The target is thioredoxin from Robertkochia: MNSVEGILFSGKNCGICTALKPKLSEVMNTYPGIDYRVVIAEEDPALAASHTVFNVPVLLILAEGREFRRYHGAFSLNEVKNDIDRLLSLMGD

We start from this nanobody, numbered sequentially along its chain: EVQLVESGGGLVQPGGSLRLSCAASGRGFSIYQAGWFRQAPGKGRELVASIKMRDGATYYPDSVEGRFTISRDNAKRMVYLQMNSLRAEDTAVYYCAAEVRIEDDGFVAYWGQGTQVTVSS

The predicted pose of the binder on its target:
């Protein structure tokens, strides 16, 4: 069973994160096979550090437990969609 | 490959100050951002400050905001952490880390060996 995960690292006082969350949620909802979650970095700093997260927001896309892509700050949701589509195509082959 | 070496740790009384230094060395690298993480005994590692090397933009979690200041000197390949108003709960090993841009728009993180900071009343 192939697994793709998305993890958005967010923060308590992060304006970019606040604006990004609903838009990214809409994108990720178009991929029902992807496990997507939001982590507040200040509430789980060990997890954020284990993924070498230097600030927020950071989106990680993981495939089979390995980091496929990471995005910092105010990133393009079209780029995220294109990267996920490419990843899923590669895993289907 | 990038090597990071921390210095400046030590023993300090509550309310005191310390300045940590991180020297980056190696060939053919471009540091995208750098930061300081800490790990207290029996706890996981946590970020305490970061800085983007190009424009100097900084980030601090609430626990250190107003007390710690990160800075860099791109010419010397140095990153610094000024720690003021130190508290017992700041006792930890402090690690320098850097996220380096590699070819093909990837990133790789490098870590220093750590330097001990002990705040003792």

Every structure and outcome we discuss is computed, and none has been confirmed by experiment.

Our first step puts asparagine in place of Tyr32, a CDR1 residue that rests against the target's His72. The variant scores below the starting design, which remains our template, the best design so far. It has no reliable pose, so we can only suppose that a small amide cannot match the ring's contact with histidine.

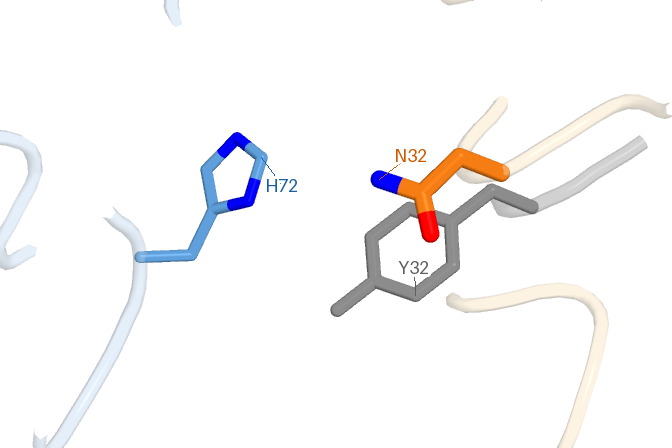
Asparagine in place of Tyr32 near the target's His72, with the old side chain in gray, the new one in orange and the target in blue. Only one of the repeated predictions is pictured each time, with dashes for its possible hydrogen bonds; the text counts only contacts that most of the models share.

Next comes isoleucine in place of Tyr32, with valine in place of Gly106, a CDR3 residue with no steady hold on the target. The pair is predicted to impair binding, and its pose is uncertain. Perhaps a branched side chain suits the target's His72 less than a flat ring does, but either edit could be responsible.

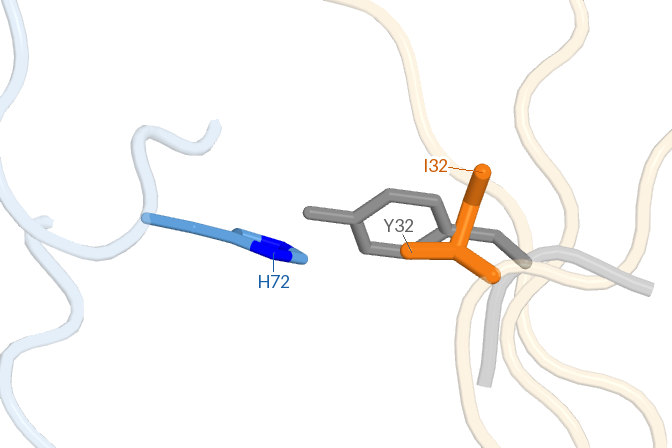
Isoleucine in place of Tyr32, beside the target's His72.

In CDR2, we try isoleucine in place of Ser50, which touches the target's Phe54 and hydrogen bonds to its backbone. This scores far below the template, and the binder cannot be placed with confidence. Isoleucine has no hydroxyl to make that bond, and its bulk may crowd the target's loop.

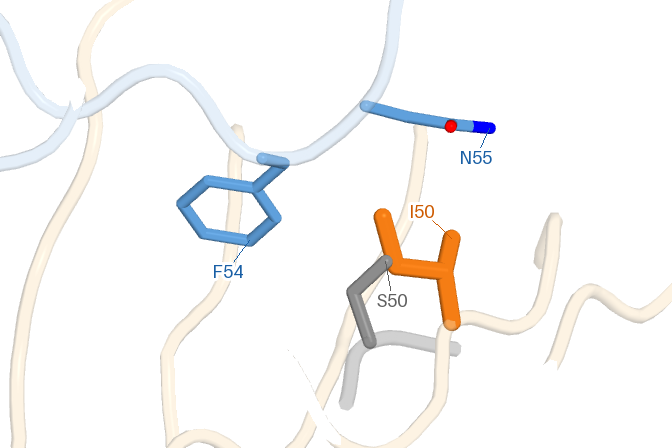
Isoleucine in place of Ser50, with the target's Phe54 and Asn55.

Now we put methionine in place of Gln33 and tryptophan in place of Gly35, both in CDR1. The glutamine lies against the target's Phe54 and hydrogen bonds to its Asn55, while the glycine just grazes Phe54. Predicted binding is greatly impaired, and no trustworthy pose emerges. Tryptophan may fill space that the target's ring needs, though we cannot separate the two edits.

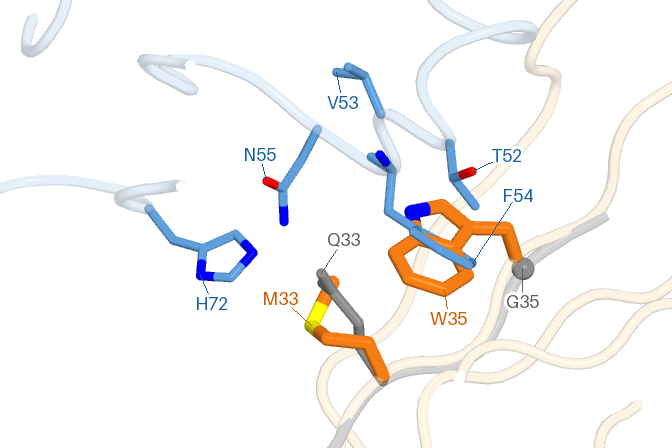
Methionine in place of Gln33 and tryptophan in place of Gly35, laid onto the earlier pose, with the target's Thr52 to Asn55 and His72.

Back in CDR2, consider asparagine in place of Tyr59, which hydrogen bonds to the target's Glu42 and leans on its Asn55 and Val56. This scores above the template and takes over that role. The binder's Asn59 still touches the target's Asn55, but trades the other contacts for a hydrogen bond to the backbone of Phe54. A short polar side chain seems to fit this loop more closely.

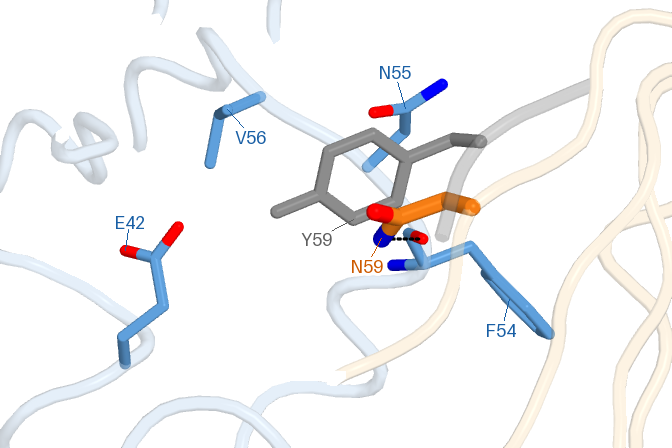
Asparagine in place of Tyr59, with the target's Glu42, Phe54, Asn55 and Val56.

At the base of CDR3, we put proline in place of Ala98, which only brushes the target's Phe54. The result falls far below the template, with no dependable pose. Such a faint contact hardly explains it. More likely, proline's rigid ring and missing backbone NH disturb the strand leading into CDR3.

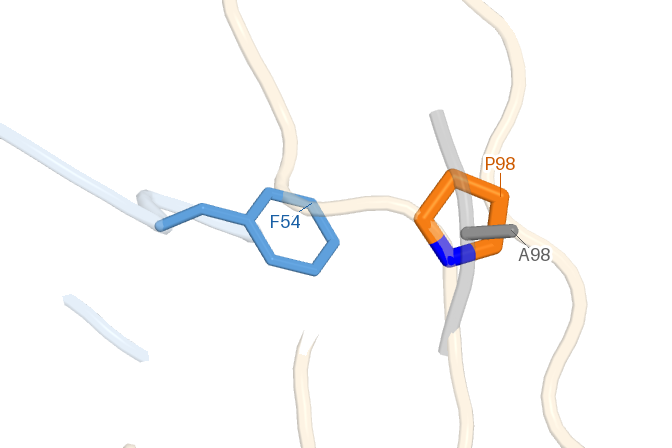
Proline in place of Ala98, laid onto the earlier pose near the target's Phe54.

The next edit is methionine in place of Ala34, a CDR1 residue that also scarcely reaches the target's Phe54. It is predicted to improve binding, and we carry it forward. Methionine touches that ring just as lightly, so the contacts do not explain the gain. Better packing within the nanobody is one possibility.

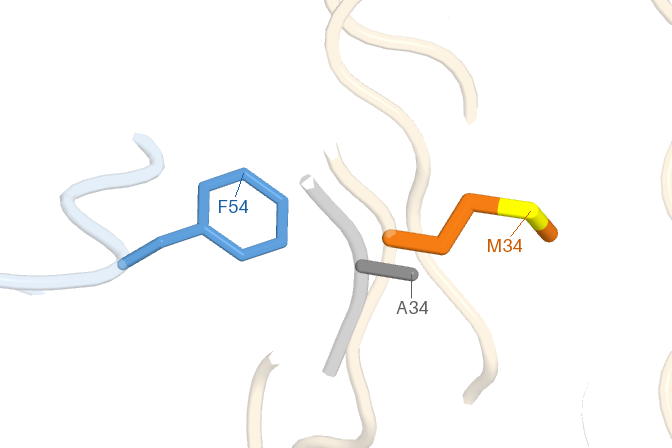
Methionine in place of Ala34, near the target's Phe54.

Then we have asparagine in place of Lys52, in CDR2, where the lysine makes glancing contact with the target's Asn55. The variant scores above the template and replaces it. The new residue has no lasting target contact, and the binder's Gln33 even loses its hydrogen bond to the target's Asn55. Again, the contacts leave the gain unexplained.

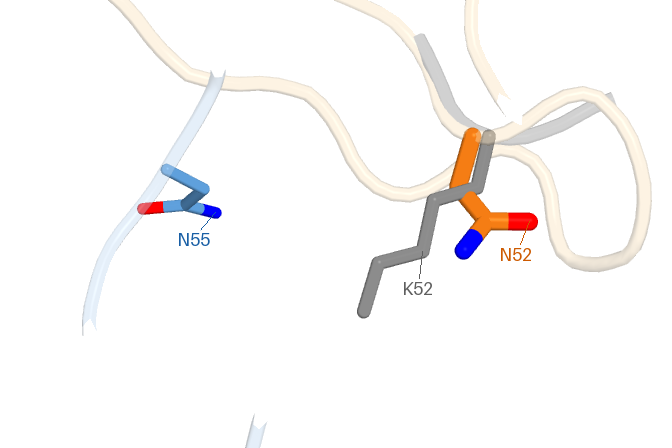
Asparagine in place of Lys52, near the target's Asn55.

In CDR3, we put lysine in place of Asp105 and alanine in place of Gly106. The aspartate grazes the target's Arg69, and the glycine has no regular partner. Together they are predicted to improve binding, and both enter the template. Lys105 makes a backbone-to-backbone hydrogen bond with the target's Arg70, lies against its Tyr71, and forms salt bridges with Glu79 and Asp83 on a target helix. Ala106 makes no steady contact. A positive charge plausibly suits that acidic patch, but alanine may also help by restraining the loop, so the credit belongs to the pair.

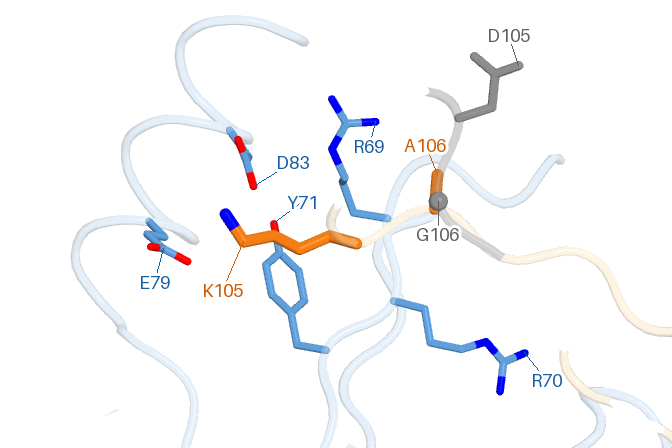
Lysine in place of Asp105 and alanine in place of Gly106, with the old binder laid onto the new pose beside the target's Arg69 to Tyr71, Glu79 and Asp83.

Now take serine in place of Tyr32, with glutamine in place of Glu99 in CDR3. Both old residues touch the target's His72. The glutamate also hydrogen bonds to it, meets the target's Phe54 and forms a salt bridge with its Arg70. This scores below the template. Gln99 keeps the Phe54 contact and hydrogen bonds to Arg70, but the binder's positions 32, 99 and 107 all lose their hold on His72. The missing charge and the missing ring may both contribute.

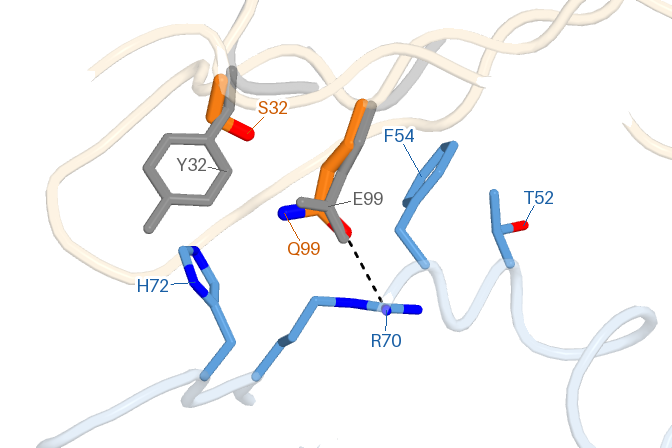
Glutamine in place of Glu99 and serine in place of Tyr32, with the target's Thr52, Phe54, Arg70 and His72.

We return to CDR1 with glutamate in place of Gly35, at the edge of the target's Phe54. This is predicted to impair binding severely, and the pose is unresolved. Both variants with a larger residue here fare badly, which suggests there is little room, although burying a charge could add its own cost.

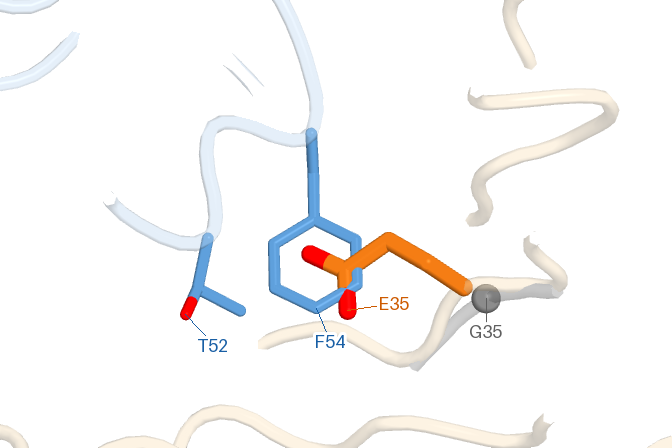
Glutamate in place of Gly35, laid onto the earlier pose by the target's Thr52 and Phe54.

Next is lysine in place of Phe107, whose ring in CDR3 sits against the target's Arg70 and His72. It scores far below the template. The new lysine touches His72 and hydrogen bonds to it, yet the binder's Lys105 loses its backbone bond to the target's Arg70, its contact with Tyr71 and its salt bridge to Glu79. The ring probably holds this stretch of CDR3 in position.

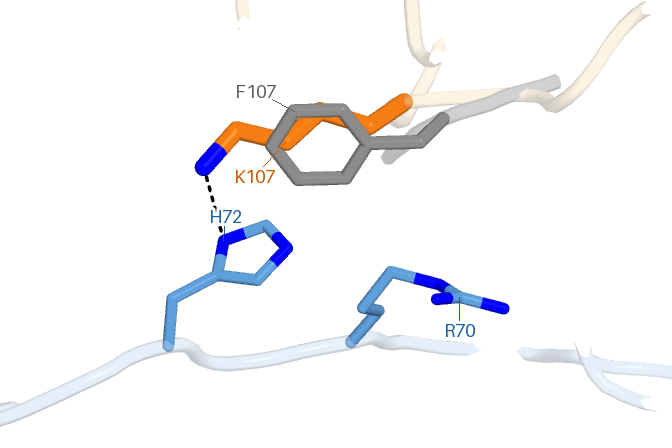
Lysine in place of Phe107, with the target's Arg70 and His72.

This step puts arginine in place of Tyr32 and aspartate in place of Glu99, again changing residues that meet the target's His72, with the glutamate also reaching its Phe54 and Arg70. Predicted binding is sharply impaired. Arg32 only skims His72, and Asp99 retains just Phe54. The binder's Lys105 loses its backbone bond and its contact with the target's Tyr71, while Phe107 slips off Arg70. Aspartate may be too short despite its charge, though the arginine could share the blame.

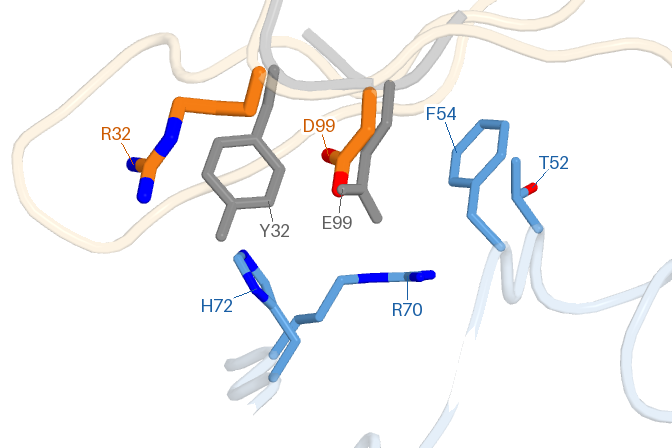
Aspartate in place of Glu99 and arginine in place of Tyr32, with the target's Thr52, Phe54, Arg70 and His72.

What about isoleucine in place of Asn59, which touches the target's Asn55 and bonds to the backbone of its Phe54? It scores below the template. Isoleucine keeps the Asn55 contact but cannot make the hydrogen bond, and the binder's framework Phe37 comes away from the target's Thr52. With tyrosine also behind asparagine, that backbone bond looks like the useful feature here.

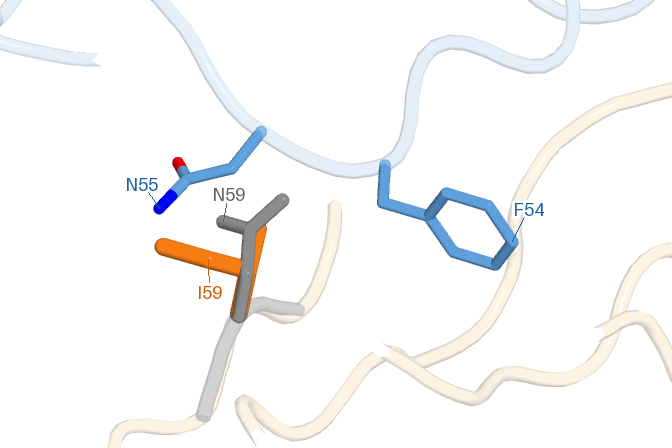
Isoleucine in place of Asn59, with the target's Phe54 and Asn55.

We then try asparagine in place of Phe107, the ring against the target's Arg70 and His72. The variant lands far below the template. Asparagine hardly reaches either residue, the binder's Glu99 no longer nestles against His72, and its Lys105 loses the backbone bond and the contact with the target's Tyr71. As with lysine, removing the ring seems to loosen its neighbors.

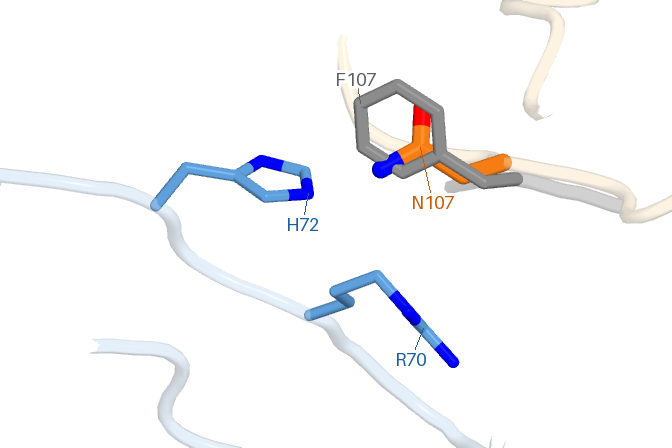
Asparagine in place of Phe107, with the target's Arg70 and His72.

Another step combines arginine in place of Gln33, which lies on the target's Phe54, with serine in place of Phe107, which covers its Arg70 and His72. This is predicted to impair binding greatly. Arg33 still meets Phe54, but Ser107 merely brushes the target's Glu67 and Arg70. The binder's Glu99 and Lys105 lose their packing against the target's His72 and Tyr71, respectively. That fits the other losses of the ring, though arginine's share is unknown.

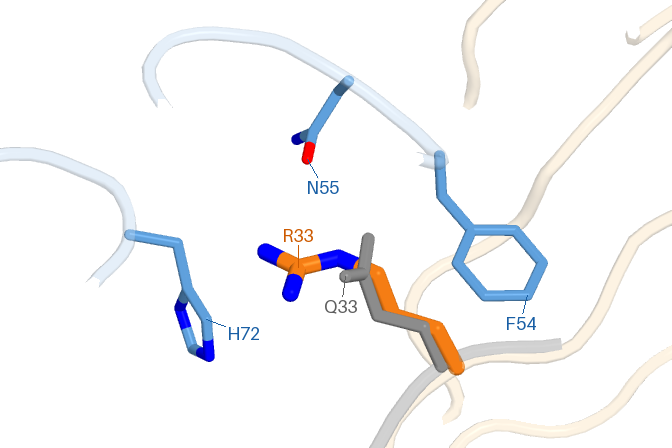
Arginine in place of Gln33, with the target's Phe54, Asn55 and His72.

Now we put glycine in place of Lys105 and tyrosine in place of Phe107. The lysine engages the target's Arg70 backbone, Tyr71, Glu79 and Asp83, and the phenylalanine its Arg70 and His72. The variant scores about level with the template, which we keep. Tyr107 preserves the ring's contacts and Gly105 the backbone bond, while the lysine's other contacts vanish and the binder's Phe37 leaves the target's Thr52. The ring and the backbone pairing may matter more than the salt bridges, unless tyrosine is offsetting a loss.

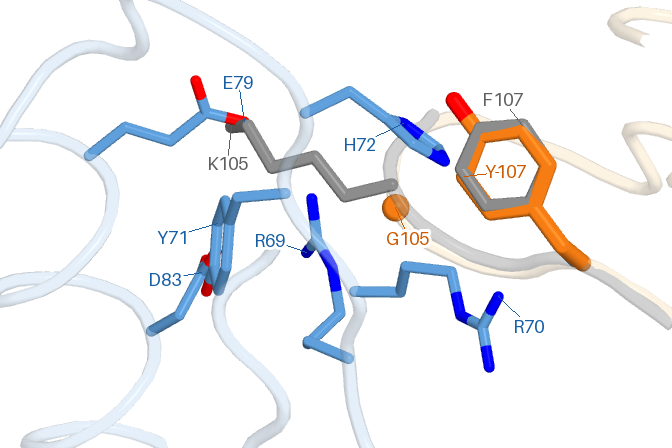
Glycine in place of Lys105 and tyrosine in place of Phe107, with the target's Arg69 to His72, Glu79 and Asp83.

The best design overall carries Met34, Asn52, Asn59, Lys105 and Ala106. It scores far above the start and has a confidently predicted interface.

Here is its sequence: EVQLVESGGGLVQPGGSLRLSCAASGRGFSIYQMGWFRQAPGKGRELVASINMRDGATNYPDSVEGRFTISRDNAKRMVYLQMNSLRAEDTAVYYCAAEVRIEDKAFVAYWGQGTQVTVSS

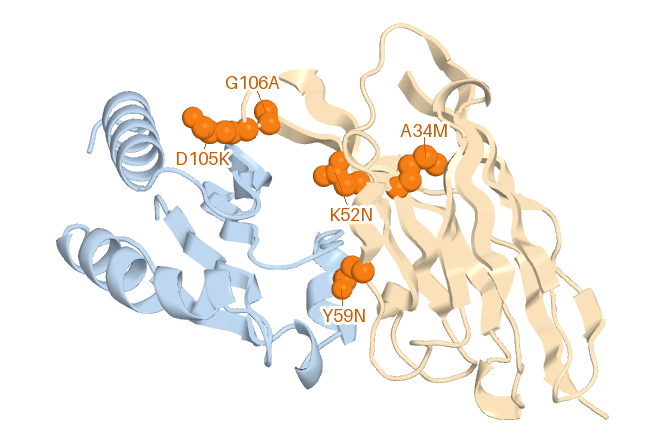
The whole final complex, with the target in pale blue, the binder in pale orange and the side chains that differ from the start as orange spheres.

So what does this target want? Around its Phe54, the predictions favor a close fit from the binder's Gln33, Phe37, Leu47 and Ala97, with short polar side chains, Ser50 and Asn59, hydrogen bonding to the target's backbone. They also favor Met34 and Asn52 in the binder, for reasons the contacts do not reveal.

Along the target's strand at Arg70 and His72, they favor an aromatic ring at binder position 107, supported by Tyr32 and probably by the charge and reach of Glu99, which is only ever changed together with Tyr32. The binder's Lys105 and Ala106 are favored as a pair, with backbone pairing to the target's Arg70 perhaps counting for more than the lysine's charge.

In the binder, the predictions argue against bulk at 35, proline at 98, isoleucine at 50 or 59, and giving up the ring at 32 or, especially, at 107.